# A minibinder on the surface of a LacI family regulator

The surface this binder covers combines helices, loops and exposed strands, with hydrophobic side chains set among charged ones. It belongs to a LacI family DNA-binding transcriptional regulator from the Stutzerimonas stutzeri group.

Target sequence: MTTRRRRSAERVTLSDVARRAGCSLMSASRALSQPERVSDALRERVDEAVKALGYVPHPAARSLASSRSNLVAVIIPSLSNAVFVDTVEAIQRVLMPAGYEMMIGVSHYRPEEDERLLRAYLAHQPAGLLITGFERSEAARAVLASYTAPIVTLMELSER

The binder has 64 residues and three helices.

Starting design: PPFRFASREEALEAIEFALDQLVNGPSPDDEDEIEDLLEDIIEQTDDPAVARVARIVLRQYRAR

This is the structural model for those sequences.
Amino acid sequence: MTTRRRRSAERVTLSDVARRAGCSLMSASRALSQPERVSDALRERVDEAVKALGYVPHPAARSLASSRSNLVAVIIPSLSNAVFVDTVEAIQRVLMPAGYEMMIGVSHYRPEEDERLLRAYLAHQPAGLLITGFERSEAARAVLASYTAPIVTLMELSER
Amino acid sequence: PPFRFASREEALEAIEFALDQLVNGPSPDDEDEIEDLLEDIIEQTDDPAVARVARIVLRQYRAR
């Protein structure tokens, strides 16, 4: 008899939701984060799977991320713009020799997504934050004002 | 082999999903599936920028 690992009693995964809903992992994620972009049928199946399994879409606590004191959060507006991809690669070349790990987020120039990423990433208390300059919501500015580690603003050529 | 993602936009969404999960700490089962997803993107995409970012994200997963 194969010995089972004890973690099976801890947390329902997004993979479990996807399997129960009969969809891909990415489709399950989309149904939860952008429900208006999926069919009503898929959304209902994913919602039912979430309820049936007790899935928590917003995982508790990374407040004790002590193994992650070397994290640097990097928020960029787009993956489709080669300038930002080149920027991410340049940041990696600086951070890797210094023993830092990068966490990349993409806002798509949307203030609400920028705010979501800031809240999620700053909850890990990263050692630094690299952001792009563009208009932010008042709530996002308040989150930034409460962050006490170094912030670097990446150059913005024009307002969009 | 057929590209698993119907569009470049879908590949970018998959990379974004992988980034979100990296922040939250994916389960081992989710981690394996996400790494496979990133490998598929790297192998199949025609966009060098997409491939480069997918490789960076995959490296972050494997460094854990």

All structures and outcomes here come from a prediction model, and real binding may differ. Each mutant is compared with the baseline, the best design up to that point, and its mutations are carried forward only if it becomes the new baseline.

## Helix 3 and the polar contacts

The first mutant combines A49->L and R52->A in helix 3. A49 grazes the target's V85, while R52 forms salt bridges with its D86 and E89. The mutant is expected to be a weaker binder, and the model cannot place it confidently. Lost charge pairing or crowding by leucine could be responsible.

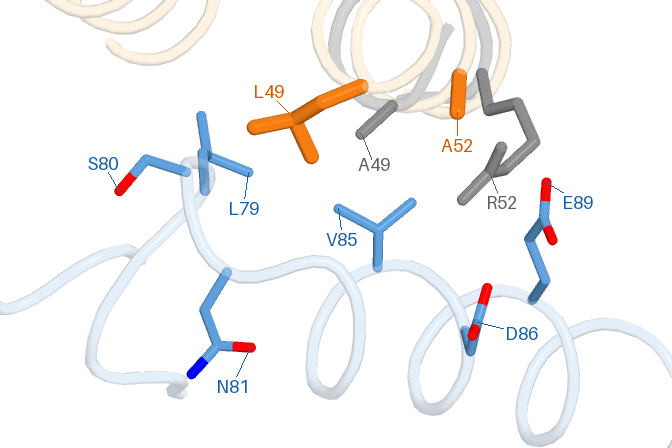
R52->A and A49->L, overlaid on the baseline pose near target V85, D86 and E89, with old side chains gray, new ones orange and target residues blue. Throughout, dashed lines are the polar contacts of just the one model drawn; the text goes by what most predictions agree on, which may be fewer bonds.

E33->D shortens a helix 2 residue that hydrogen-bonds to the target's S15. Expected binding is about the same. The pose shifts, but aspartate keeps that bond and also lies against the target's T13, so either acid seems to serve.

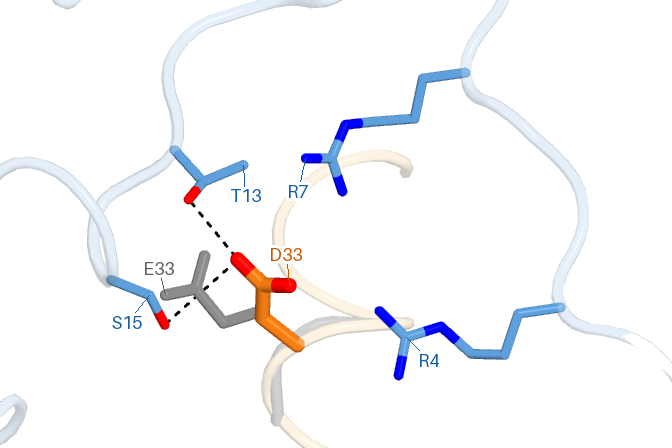
E33->D near target T13 and S15, with the old binder overlaid on the new pose.

E13->D makes the same change in helix 1, where E13 forms salt bridges with the target's R30 and R37. This is expected to be a comparable binder. Its placement is uncertain, leaving the fate of those bridges unknown.

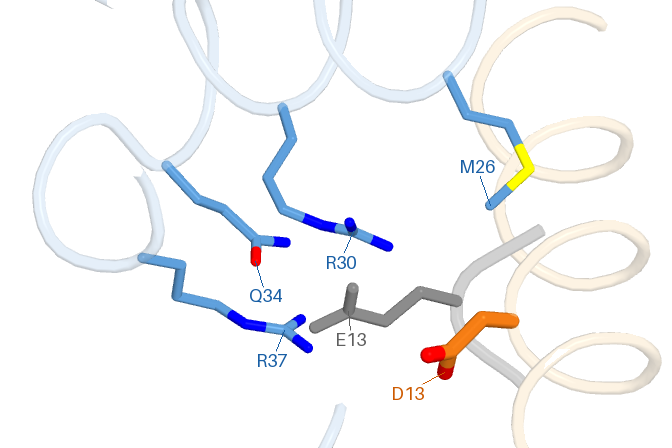
E13->D near target R30 and R37.

N24->S and V53->A shrink two side chains. N24 brushes the target's P59, and V53 rests on its L79 and V85. Predicted binding hardly changes, though without a reliable pose there is little to say about why.

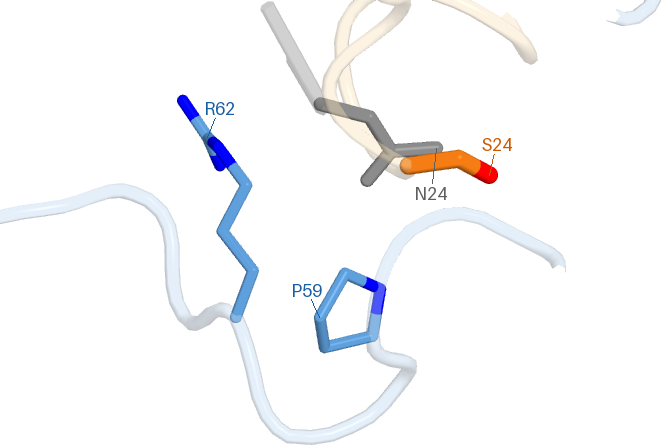
N24->S near target P59 and R62.

## The hydrophobic face and its rim

L22->Y alters a residue with no lasting target contact, while V53->I enlarges the valine on the target's L79 and V85. The mutant is expected to be a much stronger binder and becomes the baseline. Y22 reaches the target's M103 and Y121, and I53 adds its V88 to the earlier contacts. Binder D20 also gains a hydrogen bond to target H108. The larger side chains probably fill the interface better, although this pair cannot divide the credit.

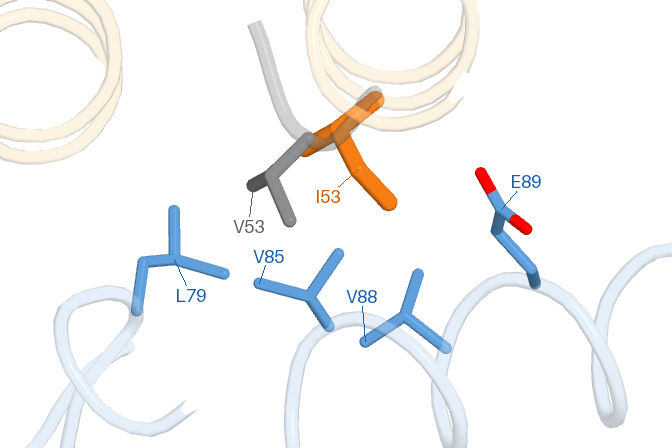
V53->I among target L79, V85, V88 and E89.

P2->R comes with E33->T. P2 makes no consistent contact, and E33 now only skims the target's S15 and L25. The result is expected to be a stronger binder, and both mutations join the baseline. Neither new residue holds on to the target, so contacts do not explain the gain.

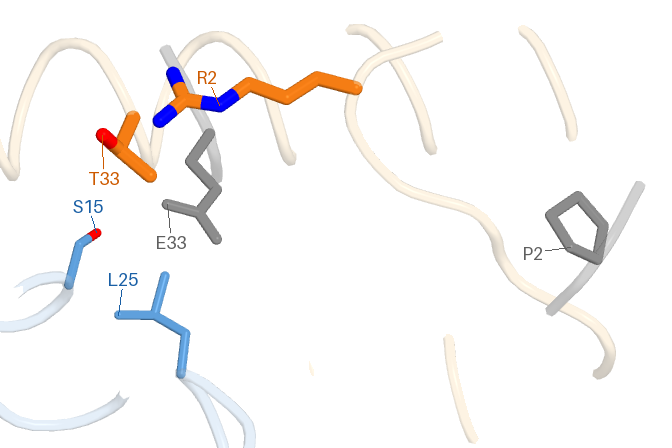
E33->T and P2->R, with target S15 and L25.

E10->K reverses the charge of a residue that paired with the target's R30 in the starting design but has no stable partner now. A weaker binder is expected. Lysine finds no partner either, and binder N24 loses a hydrogen bond to target R116. Positive charge may be unwelcome near the target's arginines, but no direct contact shows this.

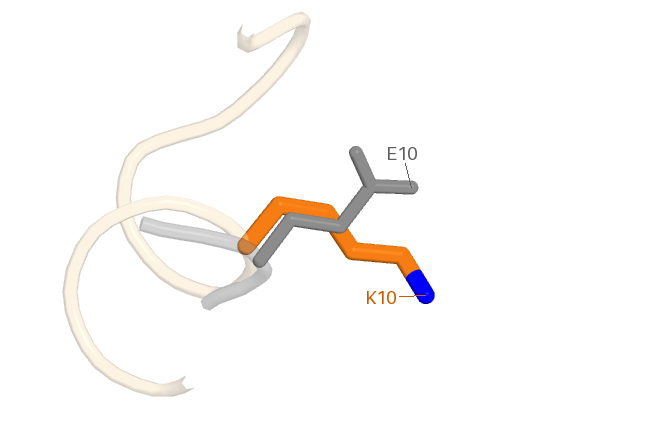
E10->K, with no target residue close enough to draw.

## Helix 1 and the target's L79 loop

E16->F is paired with R52->Q. E16 hydrogen-bonds to the target's S78 and the backbone of its L79, and lies against its L79 and H108. R52 bridges to target E89. The mutant is expected to be a much weaker binder, with no dependable pose. Phenylalanine cannot make those hydrogen bonds and glutamine cannot form a salt bridge, so either may contribute.

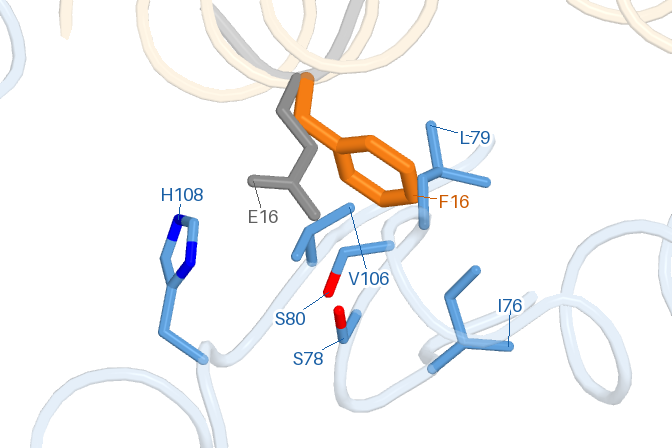
E16->F, overlaid on the baseline pose near target S78, L79 and H108.

L19->N and I53->H replace a leucine on the target's I104 and V106 and an isoleucine on its L79, V85 and V88. The expectation is a far weaker binder, which the model cannot dock with confidence. Polar groups likely give up water here without finding hydrogen-bond partners in return.

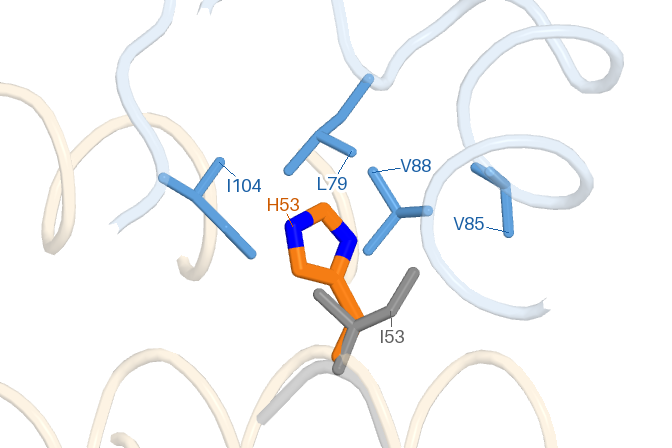
I53->H, overlaid on the baseline pose near target L79, V85 and V88.

E16->P changes the glutamate at the target's S78 and L79, alongside V57->R, at a valine just touching its I104. This too is expected to be a much weaker binder, and its position is unresolved. Proline may disrupt helix 1 as well as removing hydrogen bonds, and arginine may fit poorly beside a hydrophobic strand.

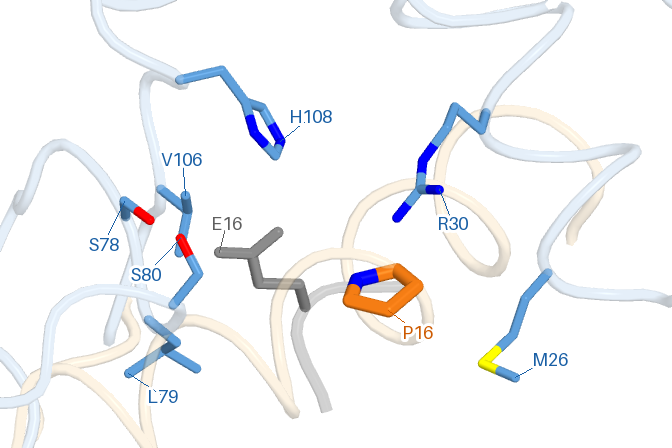
E16->P, overlaid on the baseline pose near target S78, L79 and V106.

E16->I changes that same hydrogen-bonding glutamate alone. The mutant is expected to be a far weaker binder, again with no trustworthy pose. This isolates position 16 and suggests that hydrophobic bulk cannot replace a carboxylate that accepts hydrogen bonds from the target's loop.

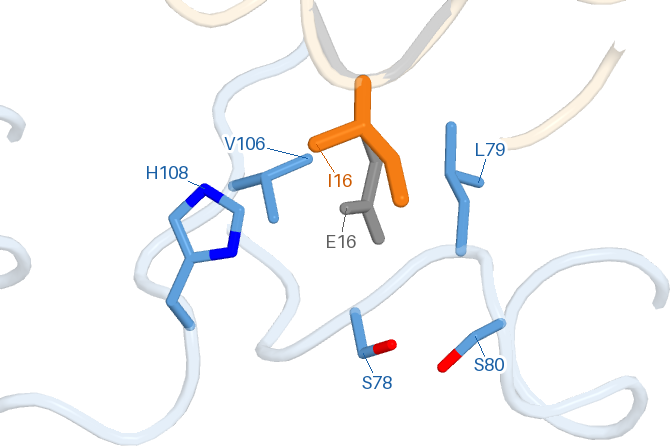
E16->I, overlaid on the baseline pose near target S78, L79 and H108.

## The target's strand and the binder's loops

Y22->Q replaces the ring lying on the target's M103 and Y121. It is expected to be a weaker binder. Glutamine only brushes Y121, and binder L19 loses touch with target V106. The broad aromatic surface appears to matter, supporting a role for tyrosine in the earlier gain.

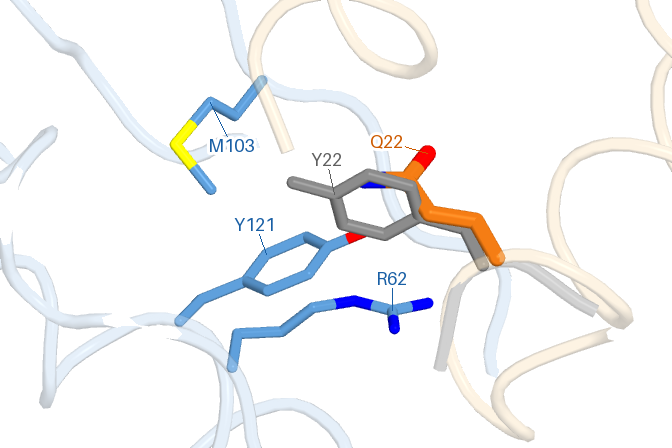
Y22->Q beside target M103 and Y121.

R8->K and P28->R affect an arginine that grazes the target's V85 and a proline without a regular partner. Expected binding is essentially unchanged. Neither replacement settles against the target, which may explain the tolerance.

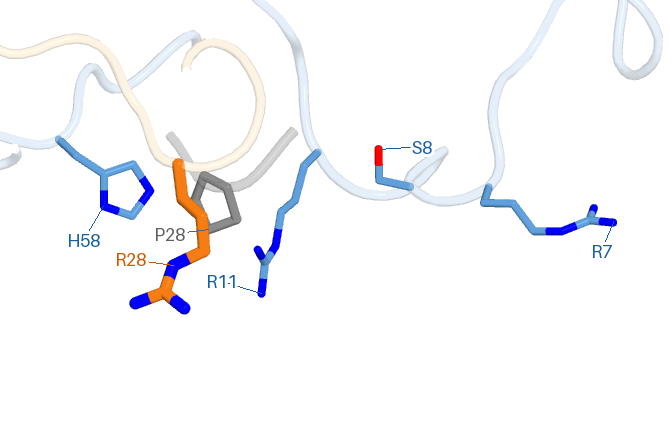
P28->R near target R7, R11 and H58.

E16->K reverses the charge at the target's S78 and L79, while D32->Q changes a residue with no persistent contact. A much weaker binder is expected, and no clear pose emerges. Lysine cannot accept hydrogen bonds, a shortcoming it shares with the other replacements at 16, though D32->Q may contribute too.

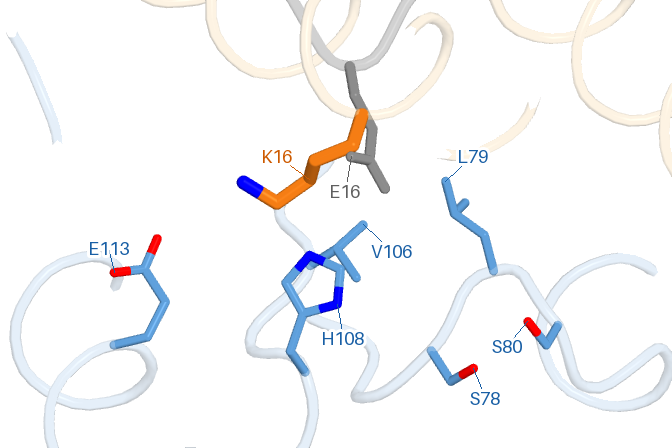
E16->K near target S78, L79 and H108.

G25->P is combined with Q60->R. G25 lightly touches the target's P59. Q60 lies on its M103 and hydrogen-bonds to its Y121 and the backbone of its I104. The mutant is expected to be a far weaker binder. The pose shifts: R60 bonds to the target's E101 and M102 backbone instead, and binder E16 loses its bond to target L79. The new salt bridge apparently cannot compensate, and proline may also strain the binder's loop.

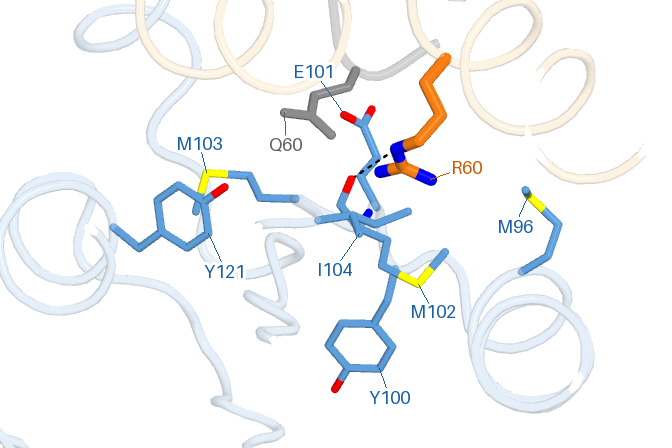
Q60->R near target E101, M102, I104 and Y121.

A6->S adds a hydroxyl to a loop residue that has no sustained target contact. This is expected to be a stronger binder and becomes the baseline. Serine does not engage the target either. It might stabilize the start of helix 1, but the contacts offer no explanation.

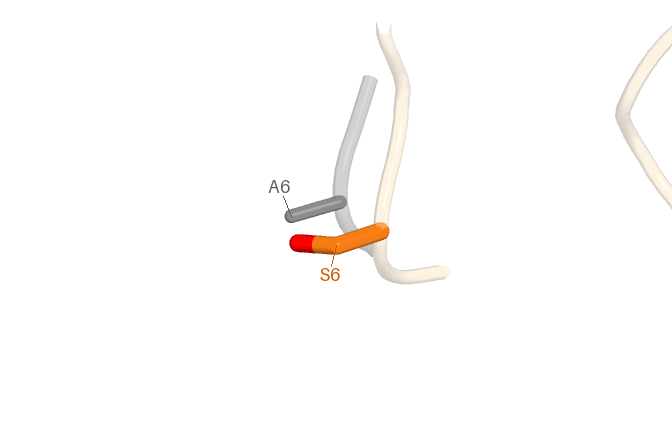
A6->S, with no target residue close enough to draw.

D20->T comes with Q60->N. D20 hydrogen-bonds to the target's H108, and Q60 to its I104 backbone and Y121. The pair is expected to make a weaker binder. Threonine keeps the H108 bond, whereas asparagine bonds to the target's M102 backbone in place of glutamine's partners. Shorter reach at 60 is a plausible cause, though it is not tested alone.

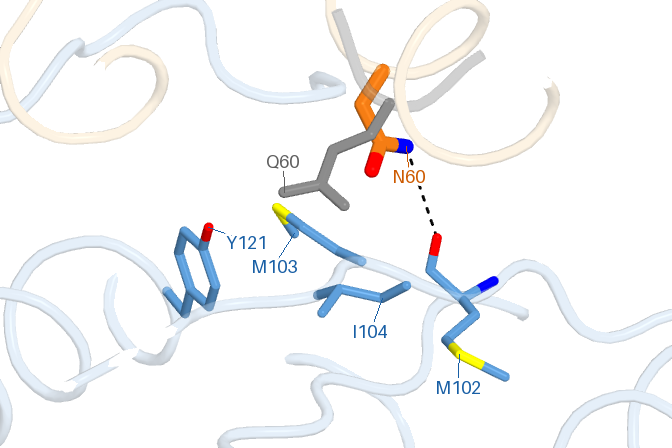
Q60->N near target M102, I104 and Y121.

N24->D changes a residue hydrogen-bonded to the target's R116, and I53->L reshapes one resting on its V85 and V88. The mutant is expected to be a similar binder. D24 forms a salt bridge with target R116 and a hydrogen bond with H58, and L53 keeps its hydrophobic neighbors and adds target L79. Binder Q60 loses its bond to target Y121, so gains and losses may cancel.

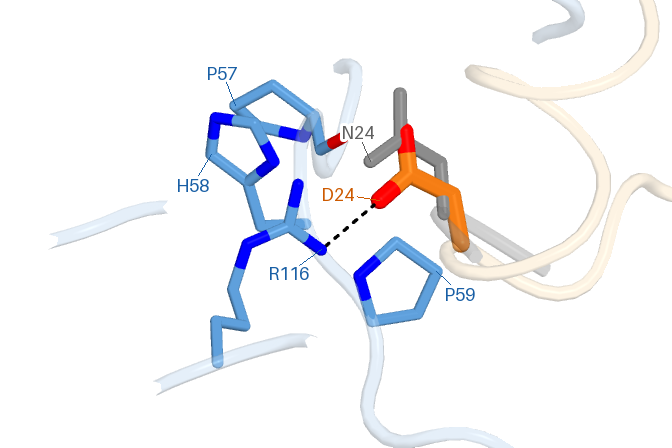
N24->D near target H58 and R116.

## The whole interface

The best design carries P2->R, A6->S, L22->Y, E33->T and V53->I. It has a confidently predicted interface and is expected to be a much stronger binder than the starting design.

Final design: PRFRFSSREEALEAIEFALDQYVNGPSPDDEDTIEDLLEDIIEQTDDPAVARIARIVLRQYRAR

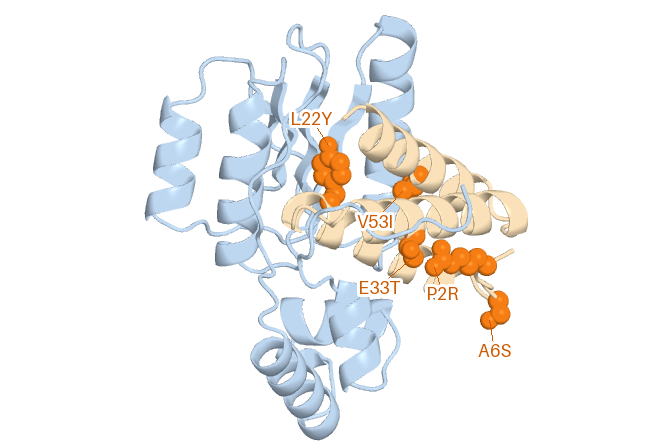
The final complex, with the target pale blue, the binder pale orange and side chains that differ from the start as orange spheres.

The predictions favor a hydrophobic center: leucine at binder position 19 against the target's I104 and V106, an aromatic ring at 22 against its Y121, and isoleucine or leucine at 53 against its V85 and V88.

Around that center, they favor well-placed polar groups. Glutamate at binder position 16, bonded to the target's L79 backbone, is the best supported, since every mutant replacing it is expected to be a much weaker binder. Glutamine at 60, reaching the target's I104 backbone and Y121, and arginine at 52, paired with its E89, also look worth keeping, though both were changed only alongside other residues.

The predictions discourage polar replacements in the hydrophobic center, lysine at binder position 10, and prolines at 16 or 25, although neither proline was tested alone. An added salt bridge is no guarantee of a gain on this surface, especially when existing hydrogen bonds are lost with it.